# Substitutions in a nanobody against a probable nicotinate-nucleotide adenylyltransferase

The target is a probable nicotinate-nucleotide adenylyltransferase from an Actinomycetes bacterium.

Target sequence: MHVQVRGHRRRPHARLSVTSRGLLGGTFNPPHVGHLALARAALAGLGLDSVALVPVRTPPHKPLPDDPGPELRLELCRLAVRDEPGIGVLDLEIARPGPSYTVDTLRTLHECDPSDELTFIVGADVAAGLHDWREPREVLRLARLAVVGRGGIGDSQLRERLTDLHDGTRIIFFEMTAIDVSSTLVRERIAAGSGAVGLMPEAVAARVSELDLYRDGDA

Starting nanobody, numbered sequentially along the chain: QVQLQQSGGGLVQAGGSLRLSCAASGRPFFLYTGGWFRQAPGKEREFVGGITGTIGETTYADSVRGRFTISRDDAKATVYLQMNSLKPEDTAVYYCATKNPWFTNWDYDGNIIWGQGTQVTVSS

This is the structural model for those sequences.
Amino acid sequence: MHVQVRGHRRRPHARLSVTSRGLLGGTFNPPHVGHLALARAALAGLGLDSVALVPVRTPPHKPLPDDPGPELRLELCRLAVRDEPGIGVLDLEIARPGPSYTVDTLRTLHECDPSDELTFIVGADVAAGLHDWREPREVLRLARLAVVGRGGIGDSQLRERLTDLHDGTRIIFFEMTAIDVSSTLVRERIAAGSGAVGLMPEAVAARVSELDLYRDGDA
Amino acid sequence: QVQLQQSGGGLVQAGGSLRLSCAASGRPFFLYTGGWFRQAPGKEREFVGGITGTIGETTYADSVRGRFTISRDDAKATVYLQMNSLKPEDTAVYYCATKNPWFTNWDYDGNIIWGQGTQVTVSS
Repeated sequence: MHVQVRGHRRRPHARLSVTSRGLLGGTFNPPHVGHLALARAALAGLGLDSVALVPVRTPPHKPLPDDPGPELRLELCRLAVRDEPGIGVLDLEIARPGPSYTVDTLRTLHECDPSDELTFIVGADVAAGLHDWREPREVLRLARLAVVGRGGIGDSQLRERLTDLHDGTRIIFFEMTAIDVSSTLVRERIAAGSGAVGLMPEAVAARVSELDLYRDGDA
Repeated sequence: QVQLQQSGGGLVQAGGSLRLSCAASGRPFFLYTGGWFRQAPGKEREFVGGITGTIGETTYADSVRGRFTISRDDAKATVYLQMNSLKPEDTAVYYCATKNPWFTNWDYDGNIIWGQGTQVTVSS
């Protein structure tokens, strides 16, 4: 027995059974309003059916300053998106031991539902390092790469740097209004005692305060 | 597409226990969140509890917390509801469901797959 959802019009059944899913990877240490703004911009601007935050367990090349642990970062992500239509959280990188490689995540999602069209969402600075990722050609085979402009690297310059890695239009670009918030800024504000009002979703801020996270900072 | 087959249920005295099973077939199940809902006569379907696919995180409605336990066996593609200390108020048709892992909340926007339902009756 199926129970139909009440409310706004459902997506027409005339779609060719392709569901378009965005992935926003990151440490989320902590998640903040910039992460949500990016997820919303991708959801609307790329016409995706959903976007999921994908917190890493262990980044391959970067230490995590003042890390409360992968399970707590996952909890904070769930709090961040609990009232966000079309935005969720995937825990599969947290569930795997060792460094979190995007190709492994994409492989798992493809095996789960091969008909899903996957789009991996990154900033320009992260995309510029695509050659150093594990199996970058396989990443682009399994997913499109959606690049948001945030740095000084021009879209055409970056596209040209990456042309040897993909066999078509696997890299797309989109724009959003800049949100000048980072996890580093949030952590620095909390450690300095300046407060981080308005930098995190309210539920995240409340939980961070309740658990006294980030007070000791890496300063 | 995932399809769900329920088993278990029946009549039990107050204070007793029952275990419900929900077996998935079709596509791999391990990423999908499993859930249990119930519907008593004349009432709306209500959330009982859920379990996430990969790390197995559980949530429960306040009315059943401490009495009901959700578990999963991914090798058998099955989710279980262990119901202990049953009360007459637990009498309902119980439905298992799966939710697309791309969403945090249970909603009906086309991403929920339901089992057929099984009757649980708790007599005083």

All structures and changes in binding described here come from computation, not measurement.

## Trial 1: F103K + N105D

In the nanobody's CDR3, F103 rests against target S50 and G86, while N105 hydrogen-bonds to the backbone of target R82. The variant is predicted to bind far worse and is discarded. It has no reliable placement, perhaps because two new charges replace aromatic packing and a neutral hydrogen-bonding group.

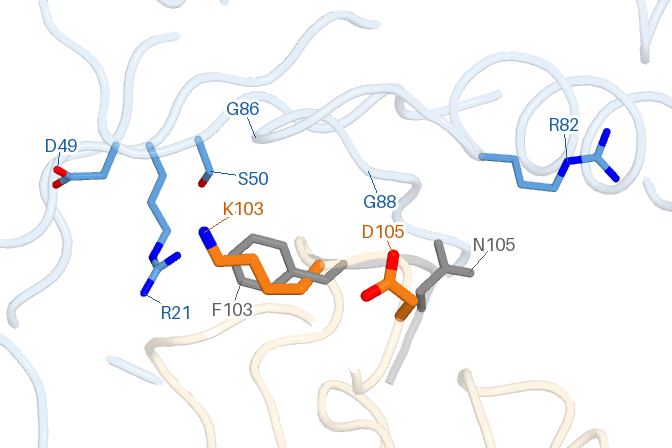
F103K + N105D, with old side chains in gray, new ones in orange, and target residues including S50, R82 and G86 in blue. Here and below, any dashes link polar atoms that lie close in one sampled model; a bond that most other predictions lack is treated as absent in the text.

## Trial 2: L31S + Y32E + T52Y

CDR1 residues L31 and Y32 lie against target C112, and T52 in CDR2 grazes target R78 and D91. Together the substitutions are predicted to be very harmful, leaving the parent sequence unchanged. No clear binding geometry emerges. Losing nonpolar surface in CDR1 is one possible cause.

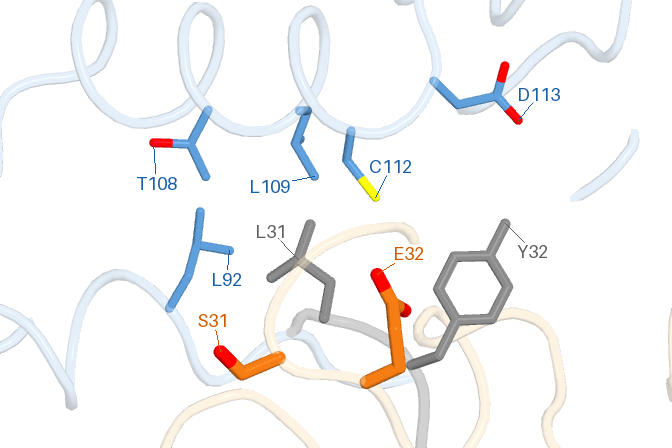
L31S + Y32E, overlaid on the parent's pose near target T108, L109 and C112.

## Trial 3: T104E + D107W + I112Y

Nanobody T104 lightly touches target V81, R82 and I87 through V89, whereas D107 and I112 make no lasting contact. This set is predicted to destabilize the complex greatly and is dropped. Its contacts are uncertain. Glutamate may be too long for position 104, or the new aromatics may reshape CDR3.

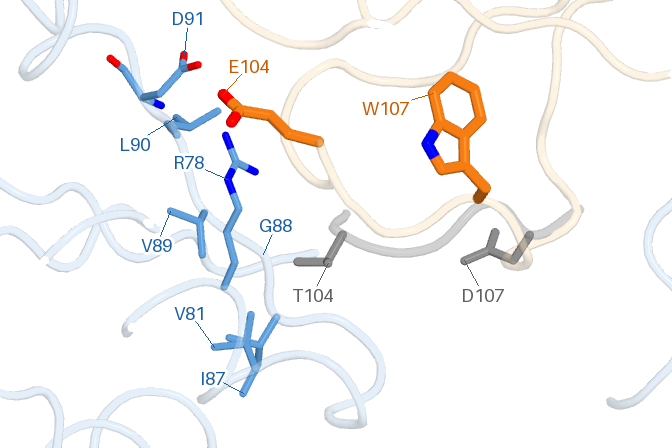
T104E + D107W, overlaid on the parent's pose near target R78, V81 and V89.

## Trial 4: P28M + W102H + D109A

Nanobody W102 nestles among target R21, L23, A52, L90, L109 and L118, and its backbone hydrogen-bonds to that of target G88. Nanobody P28 contacts target C112, and D109 brushes target R10. The result is a far poorer predicted binder and is rejected. It docks without confidence, plausibly because the smaller, more polar histidine cannot fill tryptophan's leucine-rich pocket, although the three effects cannot be separated.

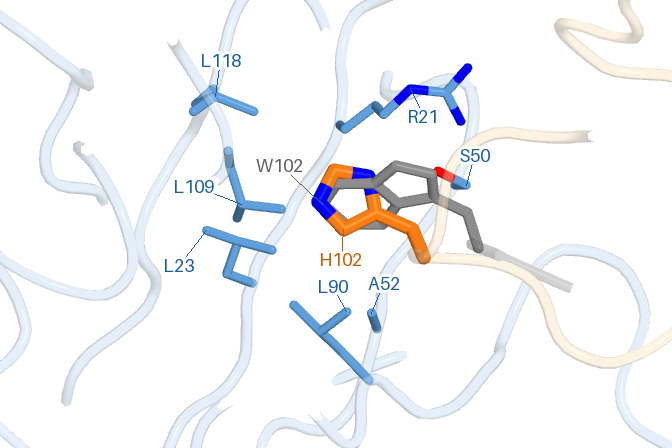
W102H among target L23, A52, L90, L109 and L118.

## Trial 5: R27S + D109E

R27 in CDR1 forms a salt bridge with target D113, and nanobody D109 just reaches target R10. Predicted binding is much worse, so the parent sequence stays. The variant finds no convincing orientation. Serine cannot maintain the salt bridge, which may matter in this pose, but D109E could also contribute.

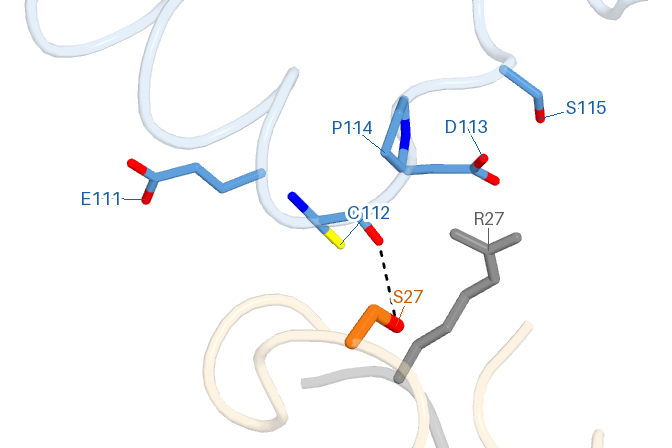
R27S beside target C112 and D113.

## Trial 6: T52Y + T54I + T104D

In CDR2, T54 hydrogen-bonds to target D91 and leans on target L92. Nanobody T52 and T104 make only glancing contacts. The variant is predicted to bind better and becomes the parent sequence.

The nanobody shifts, and Y52 lies against target R78. I54 forms a backbone hydrogen bond with target D91 and contacts target L92 and A95. D104 makes a salt bridge with target R78 and fits against target V81 and V89, while the unchanged I55 reaches target L74. Charge pairing and added nonpolar contact probably help, though no substitution can be credited alone. T52Y, also present in trial 2, is evidently acceptable in this combination.

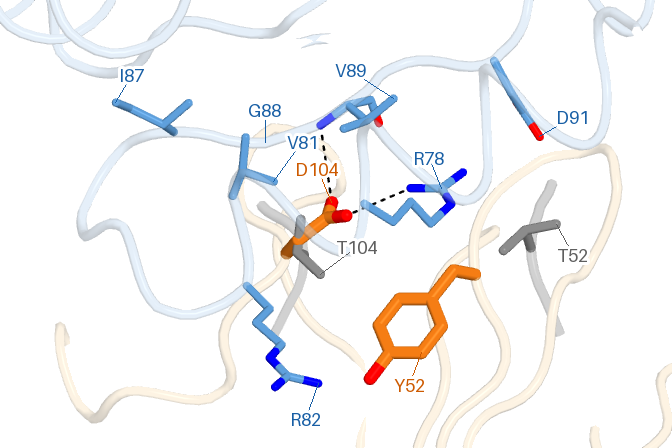
T104D + T52Y with target R78, V81, V89 and D91.

## Trial 7: E57T + P101Q

E57 in CDR2 touches target L74 and forms a salt bridge with target R78, but sits near the like charge of target D91. P101 in CDR3 skims target V89 and L90. The pair is predicted to be harmful and is not kept.

In a shifted pose, T57 hydrogen-bonds to target R78, Q101 hydrogen-bonds to target S50, and F103 meets target G88. However, I55 leaves target L74, and W102 loses its contact with target A52 and its backbone bond to target G88. The new interactions apparently do not repay these losses and the missing salt bridge.

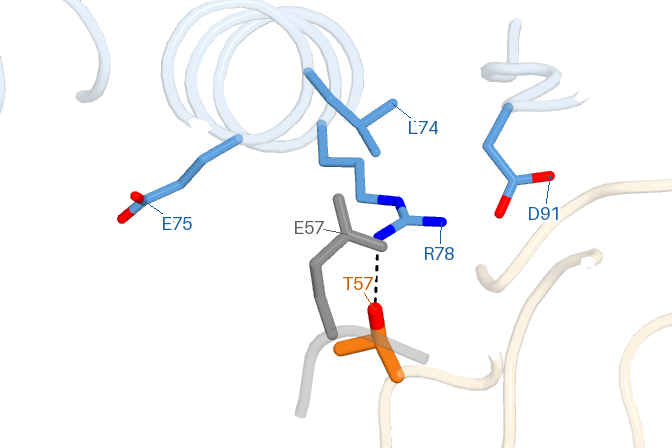
E57T near target L74, E75, R78 and D91.

## Trial 8: G53R + I55V + Y108W

Nanobody I55 contacts target L74, I94 and A95 and makes a backbone hydrogen bond with target D91. Nearby G53 grazes target R78 and D91, and Y108 in CDR3 has no regular partner. This combination is predicted to bind far worse and is set aside. Its placement is unresolved, but arginine at 53 could crowd CDR2 and repel target R78.

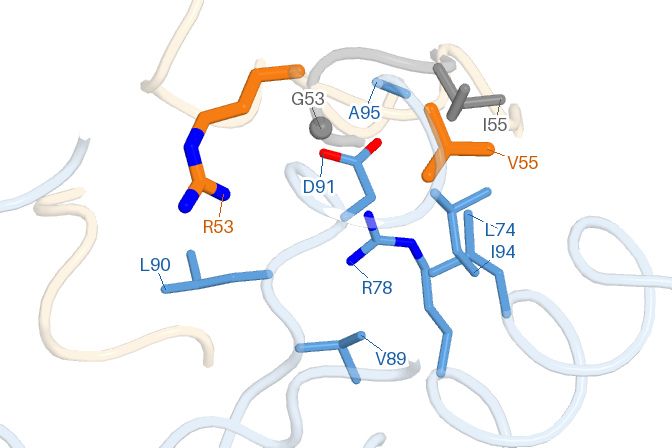
I55V + G53R, overlaid on the parent's pose near target L74, R78 and D91.

## Trial 9: G53L + F103L + Y108K

Nanobody G53 borders target R78 and D91, F103 covers target S50 and G86, and Y108 lacks a persistent contact. The substitutions are predicted to be strongly destabilizing, and none is retained. No dependable pose results. Position 53 may lack room for a large side chain, and leucine may substitute poorly for the flat ring at 103.

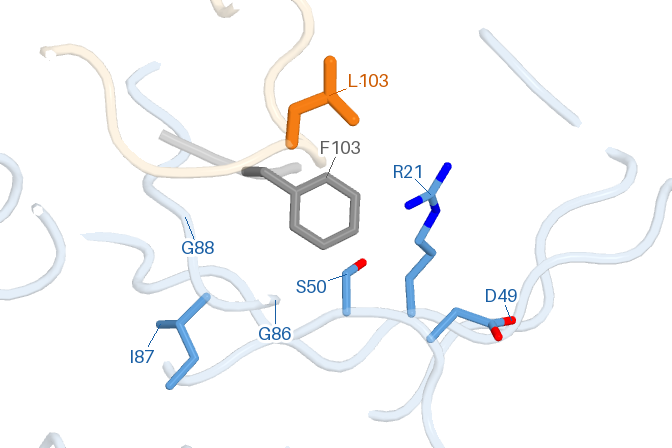
F103L beside target S50, G86 and I87.

## Trial 10: E57I + N100S

Nanobody E57 pairs with target R78 and contacts target L74, while N100 in CDR3 brushes target R21. The variant is a poorer predicted binder, so the parent sequence stands.

I57 still touches target R78 but cannot pair with its charge, and S100 makes no stable contact. As the pose moves, I55 loses target L74, and W102 loses target L118 and the backbone bond to target G88. The resemblance to trial 7 suggests that glutamate at 57 helps seat both loops.

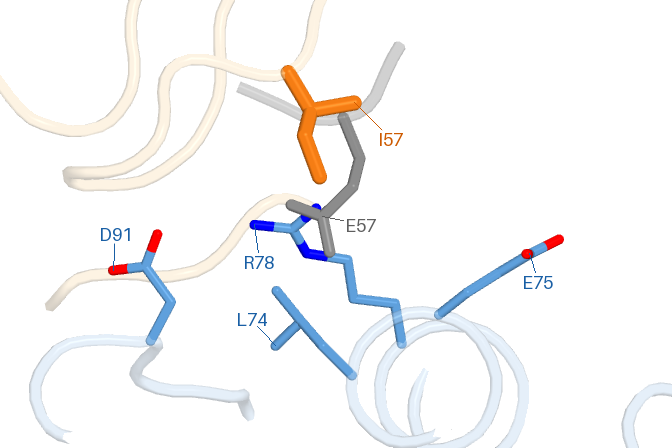
E57I near target L74, R78 and D91.

## Trial 11: I55Y + W106I + D109N

Nanobody I55 sits among target L74, D91, I94 and A95, whereas W106 and D109 in CDR3 have no consistent partners. These changes are predicted to be severely harmful and are abandoned. New contacts cannot be assigned with confidence. Tyrosine may be too bulky at 55, or W106 may support the shape of its own loop.

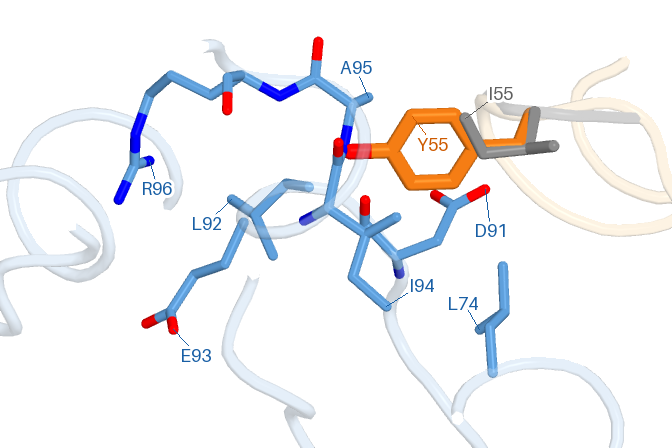
I55Y, overlaid on the parent's pose near target L74, D91, I94 and A95.

## Trial 12: N105R + Y108I + N111W

Within CDR3, N105 skirts target R82 through E84, N111 grazes target R6, and Y108 has no steady partner. The variant is predicted to bind much worse and is rejected. It lacks a credible pose, and the faint original contacts do not explain so large a loss.

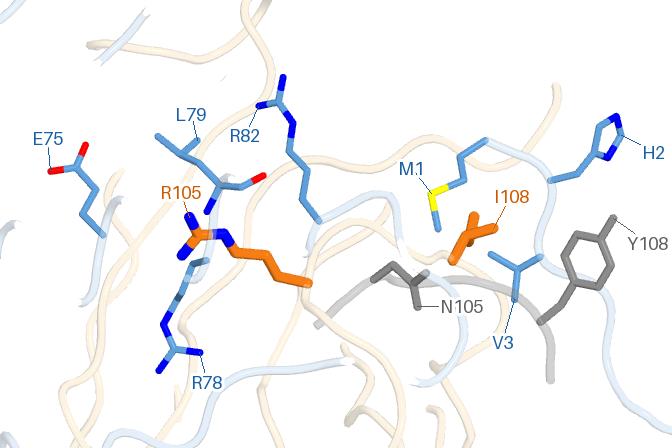
N105R + Y108I, overlaid on the parent's pose near target V3, R78 and R82.

## Trial 13: I54R + G56H

Nanobody I54 lies against target D91, L92 and A95, and G56 lightly touches target D91. The pair is predicted to destabilize the complex sharply, and the parent sequence is kept. No trustworthy arrangement emerges. Arginine may suit the partly nonpolar patch poorly, or the CDR2 turn may need glycine's flexibility at 56.

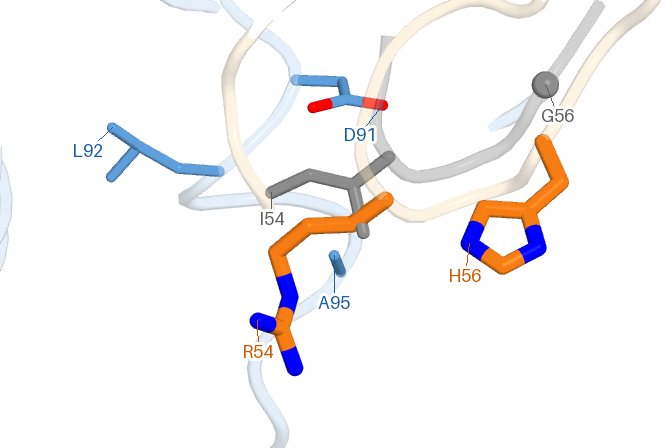
I54R + G56H beside target D91, L92 and A95.

## Trial 14: F103G + D104F + W106F

Nanobody F103 contacts target S50 and G86, D104 pairs with target R78 beside target V81 and V89, and W106 makes no sustained contact. This is a far poorer predicted binder and is dropped.

The pose shifts and F104 meets target G88, but G103 and F106 hold no contacts and I55 loses target L74. Removing both the ring at 103 and the salt bridge at 104 probably outweighs the new packing.

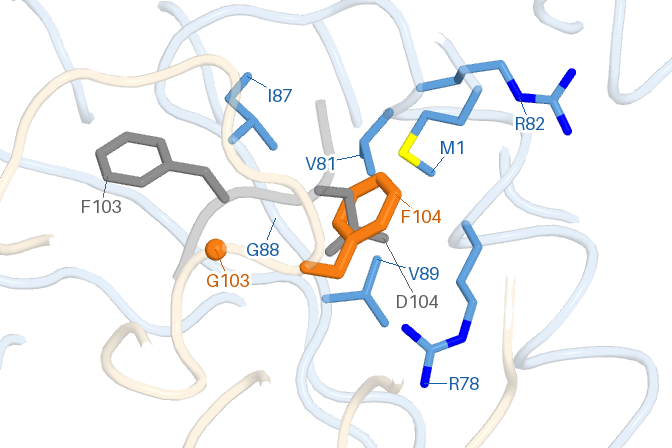
D104F + F103G near target R78, V81, G88 and V89.

## Trial 15: L31F + I55V

In the parent sequence, L31 no longer makes a steady contact, while I55 touches target L74, D91, I94 and A95. The pair is predicted to be helpful and is carried forward.

F31 reaches target L90 and L109, which also border nanobody W102. V55 gives up target I94 but keeps the other contacts, including the backbone hydrogen bond to target D91. Elsewhere in the nanobody, P101 settles against target L90, D104 gains a backbone-to-backbone bond with target I87, and Y108 hydrogen-bonds to the backbone of target D49. The enlarged hydrophobic cluster is a likely contributor, though neither substitution is tested alone. Valine's acceptance here suggests that G53R or Y108W underlies the loss in trial 8.

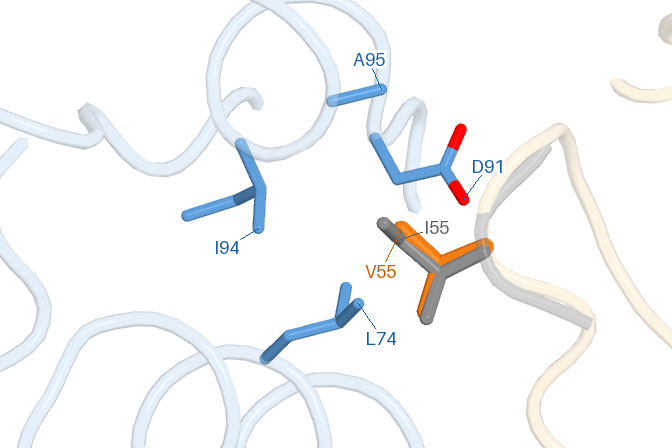
I55V with target L74, D91, I94 and A95.

## The design with L31F + T52Y + T54I + I55V + T104D

The best design overall combines trials 6 and 15. It is predicted to bind far better than the starting nanobody, with moderate confidence in the modelled interface.

Final sequence: QVQLQQSGGGLVQAGGSLRLSCAASGRPFFFYTGGWFRQAPGKEREFVGGIYGIVGETTYADSVRGRFTISRDDAKATVYLQMNSLKPEDTAVYYCATKNPWFDNWDYDGNIIWGQGTQVTVSS

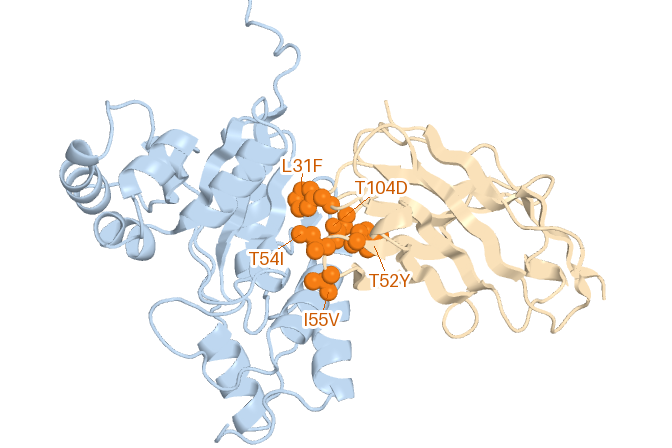
The whole final complex, with the target in pale blue, the nanobody in pale orange, and side chains that differ from the start as orange spheres.

The predictions favor aromatic side chains on the target's leucine-rich patch, with nanobody W102 in the pocket and F31 and P101 alongside at target L90. Nanobody F103 and Y108 place further rings near target G86. Around target R78, the favored arrangement is a short acid at 104 for the salt bridge, with tyrosine at 52 and glutamate at 57 packed against the arginine. At nanobody positions 54 and 55, branched nonpolar residues cover target L74, L92 and A95, while backbone hydrogen bonds engage target D91.

The predictions disfavor variants that replace the large rings at 102 or 103, remove the acids at 57 or 104, enlarge the glycines at 53 or 56, or put arginine at 54 or tyrosine at 55. Because every trial combines substitutions, these preferences at individual positions remain inferences.